Researcher: The target is coenzyme PQQ synthesis protein D (PqqD) from Streptomycetaceae: MRYRIATDVVWMADDGEVRLYDAGSGEFQTLNSTAAELWLLVSEGRTVDAVVTETVRRYALEDTAQAAVVARDVRDFLDSLAGQGLLLAADAPAPAPAPGPSA

The starting nanobody, numbered sequentially, is: QVQLVETGGGLVQPGGSLRLSCTASGFSFNIANMHWVRQAPGKGLEWLSSINLLNGSTSYADSVKGRFTISRDNAKNTLYLQMNSLQPDDTAVYFCAREDLLSTSAGMDYWGQGTQVTVSS

Predicted structure:
């Protein structure tokens, strides 16, 4: 599973955060320092699994149970961004330009 | 639904200790930045402490450094504030708050109802 940043979203890193403008909704939003870190890993083209793996590595989460709940929470957060149209699923080959989600 | 519920407040004598708890539900707790804030009678909000629940990094206001300790139990979705050497000017309502991962305004949009701490002889 891989996400890509939605084409209607303009963003910039700023002082450890990420500022977003979503042209679809017309809203400005801010990702806090933790969310910005995850966003930047997605922006590098990593799979969701690779984002999780890097997060566990960076913070030396040695407890398997702790790593598992962090992994769940990272996936849930990325899925919530996709539910808001800020990320799009990019794993599957598109047979044509995908219908619909630009609205 | 995001919920934050503070418990553990009460009346304590000067020099005493209390431990506050904040039980959280309805959000990605293990990657959140969490805060303790207090409001003394007739005063504004005072930030006390924060913890990044992903990396464990903590910060404290100078007024509480060395006396207060923020901690967590991620398995219980619970944030703690250990308060030692309490003095009468620590009397306040104590709130836990969540820093937004994504917001239209920077800051803390989710707050508990607060728990009263009274330090009096």

Modeller: All structures and binding outcomes here are computational predictions, and none is measured.

Researcher: What do S28A and N30V in CDR1 do, together with D100A in CDR3?

Modeller: Binder S28 touches target D73, N30 touches target V69 and hydrogen-bonds to D73, and D100 has a backbone hydrogen bond to target N32. The variant is expected to be a much stronger binder and becomes the best design so far. A28 nestles against target helix residues V69, V70 and D73, its backbone bonding to D73. V30 makes only light contact, A100 keeps its bond, and binder I31 moves onto target T34 and Y59. CDR1 probably sits better, though no edit can be credited alone.

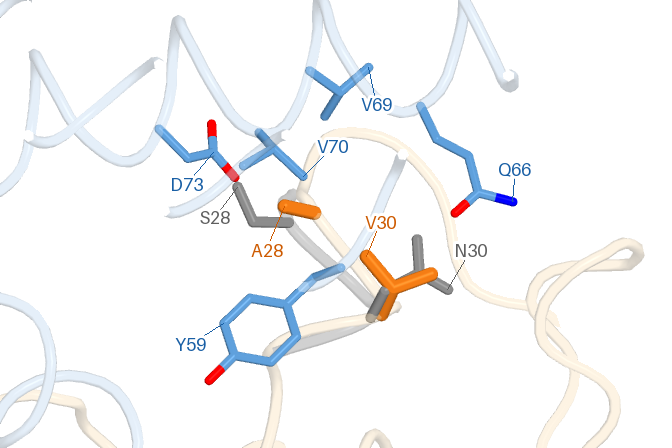
S28A and N30V, overlaid with old side chains gray and new ones orange, near target Y59, V69, V70 and D73 in blue. Each close-up shows one of several predicted models, with close polar atoms joined by dashes; some don't hold up in repeat predictions, and the text doesn't count them.

Researcher: And A28S with V30I?

Modeller: A28 lies on that helix, while V30 grazes target Y59, Q66 and V70. The pair is predicted to impair binding greatly. The pose shifts, I30 takes over the helix contacts, and S28 touches only target D73. Polar serine may suit the valines less well.

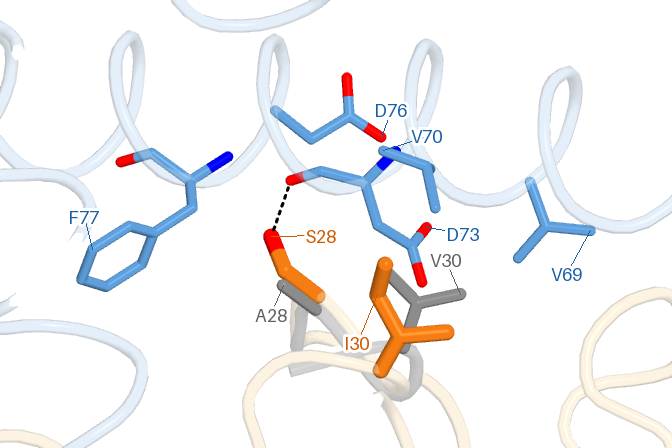
A28S and V30I overlaid near target V69, V70 and D73.

Researcher: What about F27H and S103L?

Modeller: F27 brushes target V69, R72 and D73, and S103 pairs backbones with target T30. The calculation strongly disfavors this variant. L103 keeps the pairing, but H27 meets target D76 and binder A28 loses target V70 and D73, suggesting that CDR1 is unseated.

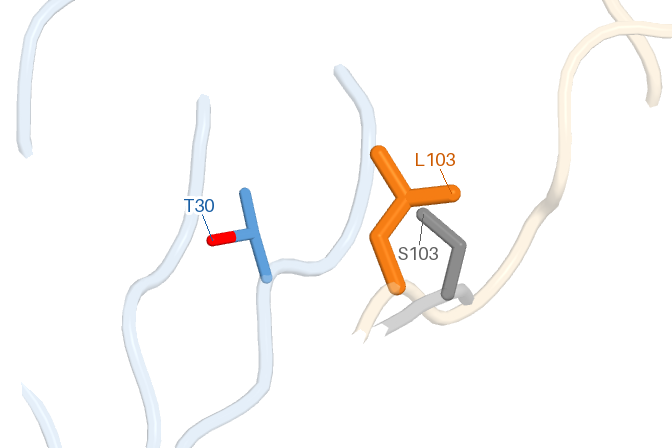
S103L beside target T30.

Researcher: How do L102W and S103G fare?

Modeller: L102 rests on target strand residues Q29 and L31, beside S103's backbone pairing. This is a far poorer predicted binder. In a shifted pose, W102 lies among target T34, L38, V74 and F77, G103 pairs with target N32, and binder A28 loses helix contacts. The bulky indole may pull the loop out of register.

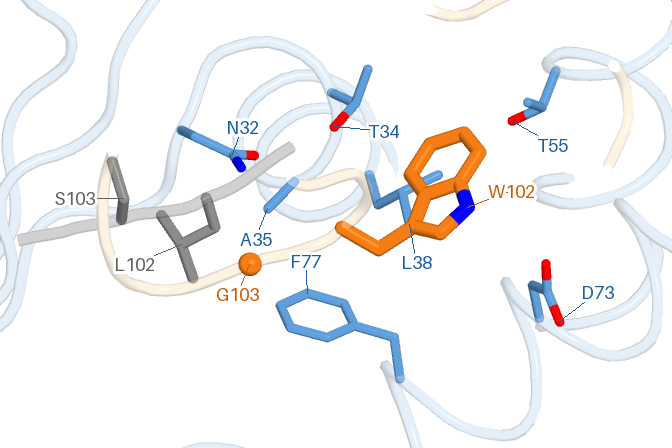
L102W and S103G overlaid near target N32, T34, L38 and F77.

Researcher: Suppose N33G comes with A100D?

Modeller: Binder N33 hydrogen-bonds to target S33, and A100's backbone to target N32. Much weaker binding is expected. Both bonds disappear and the pose shifts. Aspartate makes that backbone bond in the starting design, so removing the asparagine side chain may matter more.

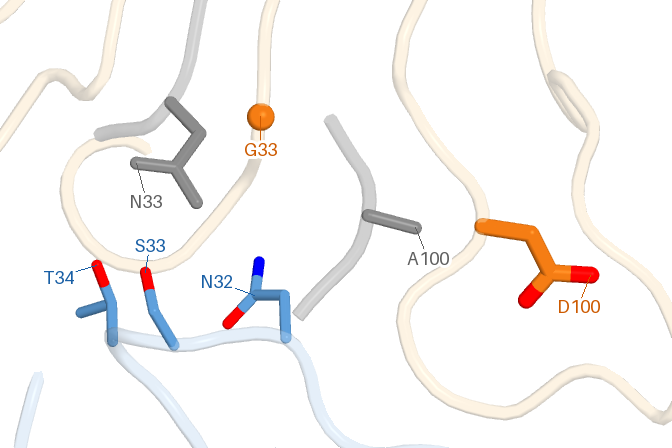
N33G and A100D near target N32, S33 and T34.

Researcher: What happens with N52R and N55D in CDR2?

Modeller: N52 hydrogen-bonds to target S33, while N55 has no stable contact. These edits are predicted to improve binding, and both carry forward. R52 leans against target S33 and D55 stays free, so the contacts do not explain the gain.

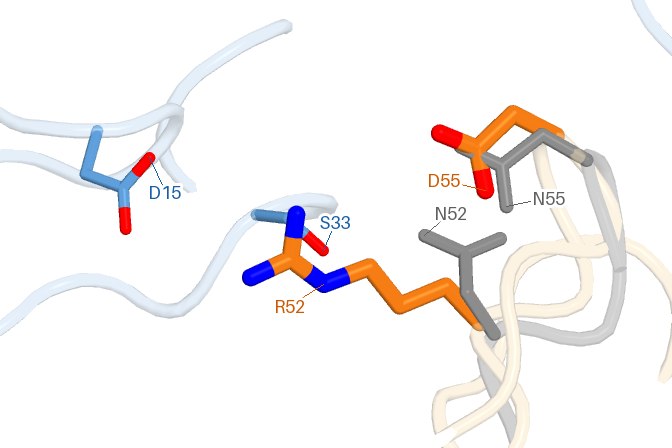
N52R and N55D with target D15 and S33.

Researcher: And A28T with I31F?

Modeller: A28 sits on the target helix, and I31 touches target T34, Y59 and V70, its backbone bonding to T34. The variant is expected to be a much weaker binder. T28 slides toward target D76 and F77, while F31 loses target Y59, V70 and the bond. The larger side chains probably cannot fit the earlier pose.

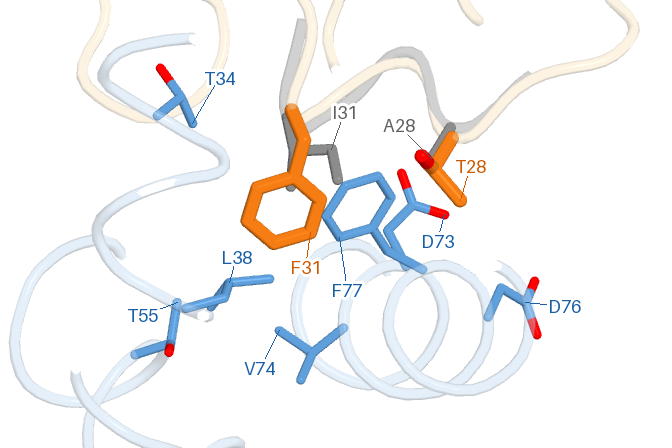
A28T and I31F overlaid near target T34, L38, D73 and F77.

Researcher: What of A28I, L102R and S103P?

Modeller: A28 holds the helix, L102 touches target Q29, L31 and F77, and S103 pairs with target T30. The calculation disfavors the combination. The binder docks differently, with I28 on target D73, D76 and F77, and R102 and P103 hardly engaged. Proline lacks a backbone NH and arginine brings charge to a greasy patch, either of which could loosen CDR3.

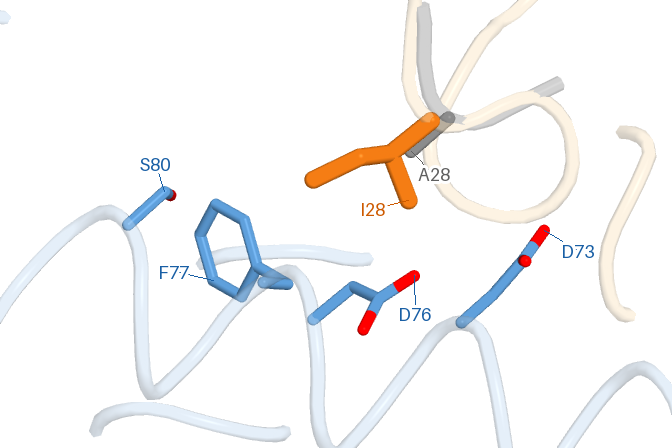
A28I overlaid near target D73, D76 and F77.

Researcher: How about L102V and T104M?

Modeller: L102 covers that patch, and T104 skims target E27, F28 and Q29. The result is a poorer predicted binder. Both positions keep their partners, though binder I31 loses target V70. The contacts explain little, but shorter valine may fill the space less well.

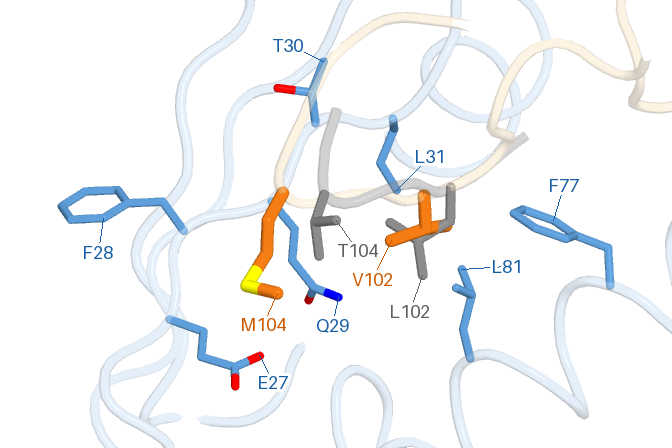
L102V and T104M near target E27, Q29, L31 and F77.

Researcher: And I31L, L102Y and T104F together?

Modeller: I31 lies against target T34, Y59 and V70, L102 covers its patch, and T104 is barely involved. The edits are predicted to impair binding severely. Binder L31 trades packing on target T34 for T55, Y102 hydrogen-bonds to target S80 and Q84, and F104 rests on target E27 and Q29. The added contacts may not repay a poorer fit, but the cause is unclear.

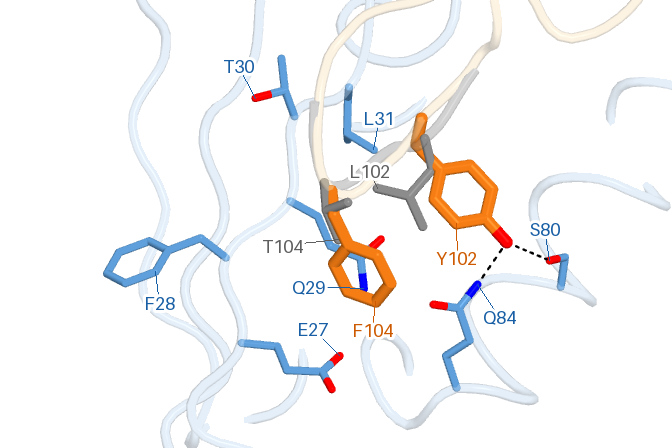
L102Y and T104F near target E27, Q29, S80 and Q84.

Researcher: What does restoring two starting residues, A28S and R52N, do?

Modeller: A28 contacts target V69, V70 and D73, and R52 contacts target S33. This variant is strongly disfavored by the calculation. The pose shifts, S28 leaves the valines to bond with the backbone of target D73 and F77, and N52 bonds to target T34. Asparagine is compatible with the earlier pose, so serine is the likelier cause of the shift.

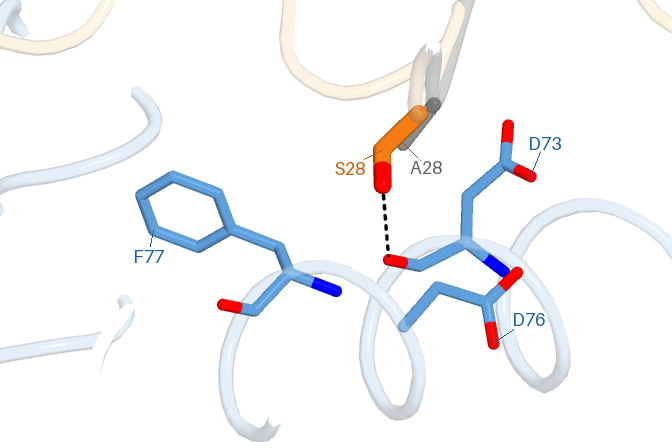
A28S overlaid near target D73, D76 and F77.

Researcher: What about A28H, N33A and L102Y?

Modeller: A28 sits on the helix, N33 bonds to target S33, and L102 touches target Q29, L31 and F77. A far weaker binder is expected. H28 moves toward target D76 and F77, A33 loses the bond, and Y102 reaches target Q84. Again, a larger residue at 28 appears to displace CDR1.

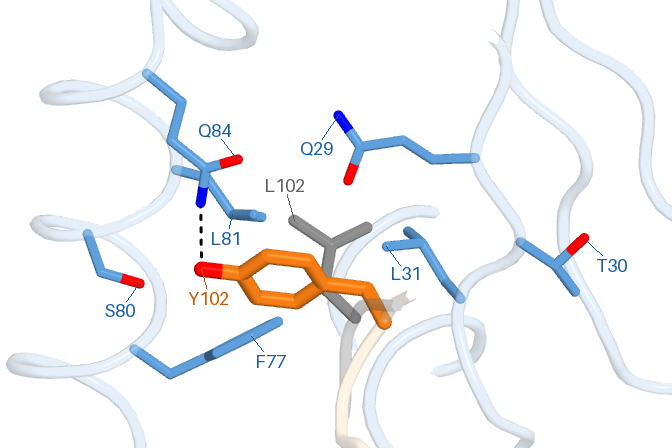
L102Y near target L31, F77 and Q84.

Researcher: And E99D, L102F and S103N?

Modeller: E99 hydrogen-bonds to target N32, close to the like charge of target E17, while L102 and S103 line the target strand. This is a much poorer predicted binder. No reliable pose emerges, so contacts cannot supply a reason.

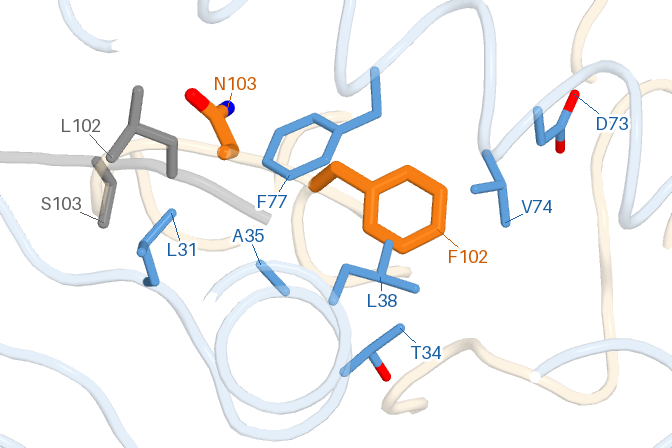
L102F and S103N laid onto the earlier pose, near target L31, T34 and F77.

Researcher: How do L53A and M108L fare?

Modeller: Neither L53 in CDR2 nor M108 in CDR3 touches the target consistently. The calculation favors this variant, making it the best design so far. A53 meets target Y59, binder V30 gains target L61, and L108 stays out of contact. The smaller alanine may let CDR2 approach more closely, although L108 could help indirectly.

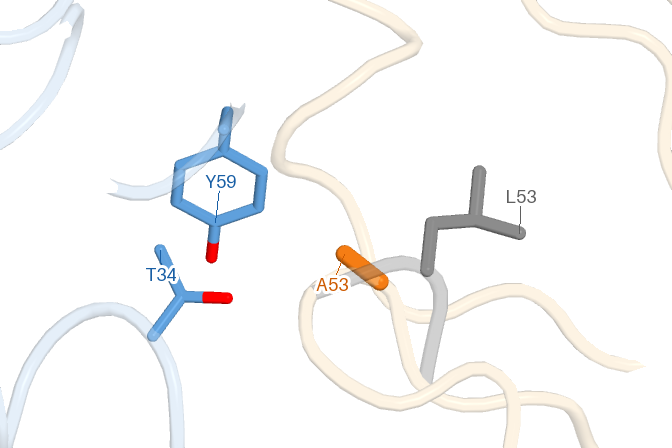
L53A near target T34 and Y59.

Researcher: What happens with L101I and S103R?

Modeller: L101 touches target T34, A35 and F77 and pairs backbones with N32, as S103 does with T30. Binding is predicted to be greatly impaired. Both pairings survive and R103 forms a salt bridge with target E17, but I101 loses target T34 and A35, and binder L102 loses F77. The lost packing probably outweighs the new charge pair.

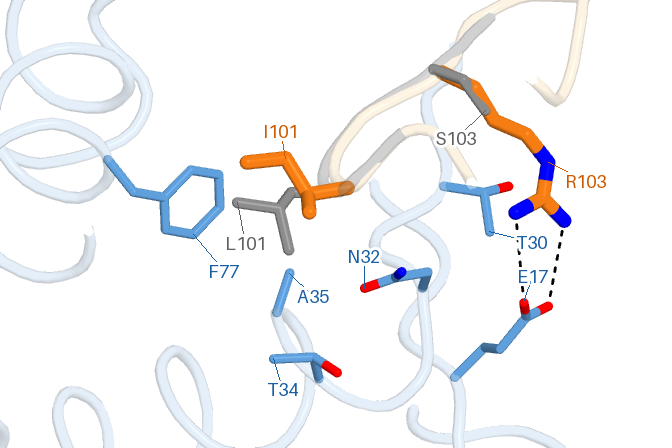
L101I and S103R near target E17, T30, N32 and F77.

Researcher: And V30T, R52K and L54K?

Modeller: V30 rests on target L61 and Q66, R52 now grazes target D15 and S33, and L54 lies on target R58 and Y59. The variant is expected to be a much weaker binder. The pose shifts, binder T30 bonds to target Q66, and K52 disengages. K54 forms a salt bridge with target E37 but sits near positive R58, which may repel it.

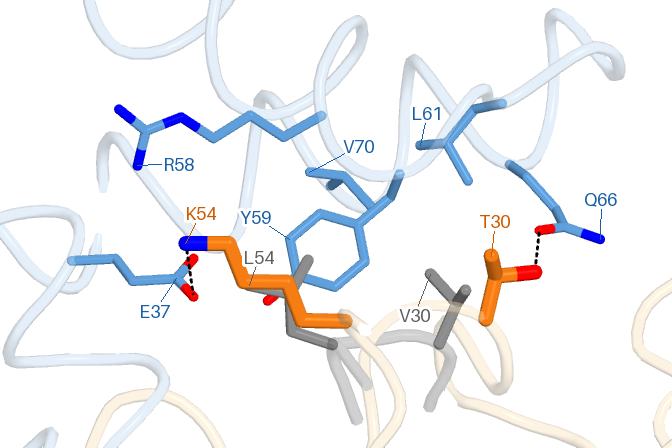
V30T and L54K near target E37, R58, Y59, L61 and Q66.

Researcher: Which design is best overall?

Modeller: The one carrying S28A, N30V, N52R, L53A, N55D, D100A and M108L, a far better predicted binder than the start: QVQLVETGGGLVQPGGSLRLSCTASGFAFVIANMHWVRQAPGKGLEWLSSIRALDGSTSYADSVKGRFTISRDNAKNTLYLQMNSLQPDDTAVYFCAREALLSTSAGLDYWGQGTQVTVSS

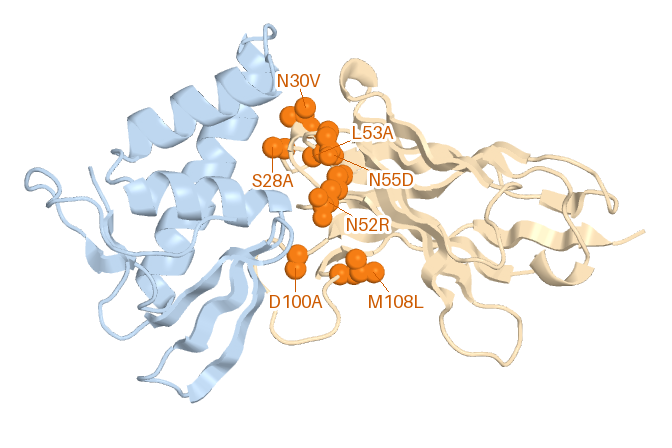
The final complex, with the target pale blue, the binder pale orange and side chains changed from the start as orange spheres.

Researcher: What does this target want from a binder?

Modeller: The predictions favor compact nonpolar side chains against its helices and nearby loop: alanine at binder positions 28 and 53, valine at 30, isoleucine at 31 and leucine at 54. In CDR3, they favor leucines at 101 and 102 against target F77, with the backbones of 101 and 103 paired to target N32 and T30. Binder N33 and E99 supply hydrogen bonds to target S33 and N32.

Because the edits come in groups, single-position rules are inferences. Still, the calculation disfavors every variant that enlarges A28, replaces I31 or L102, or strips N33 of its amide. The predictions argue against giving up that close fit for aromatic bulk or an extra salt bridge.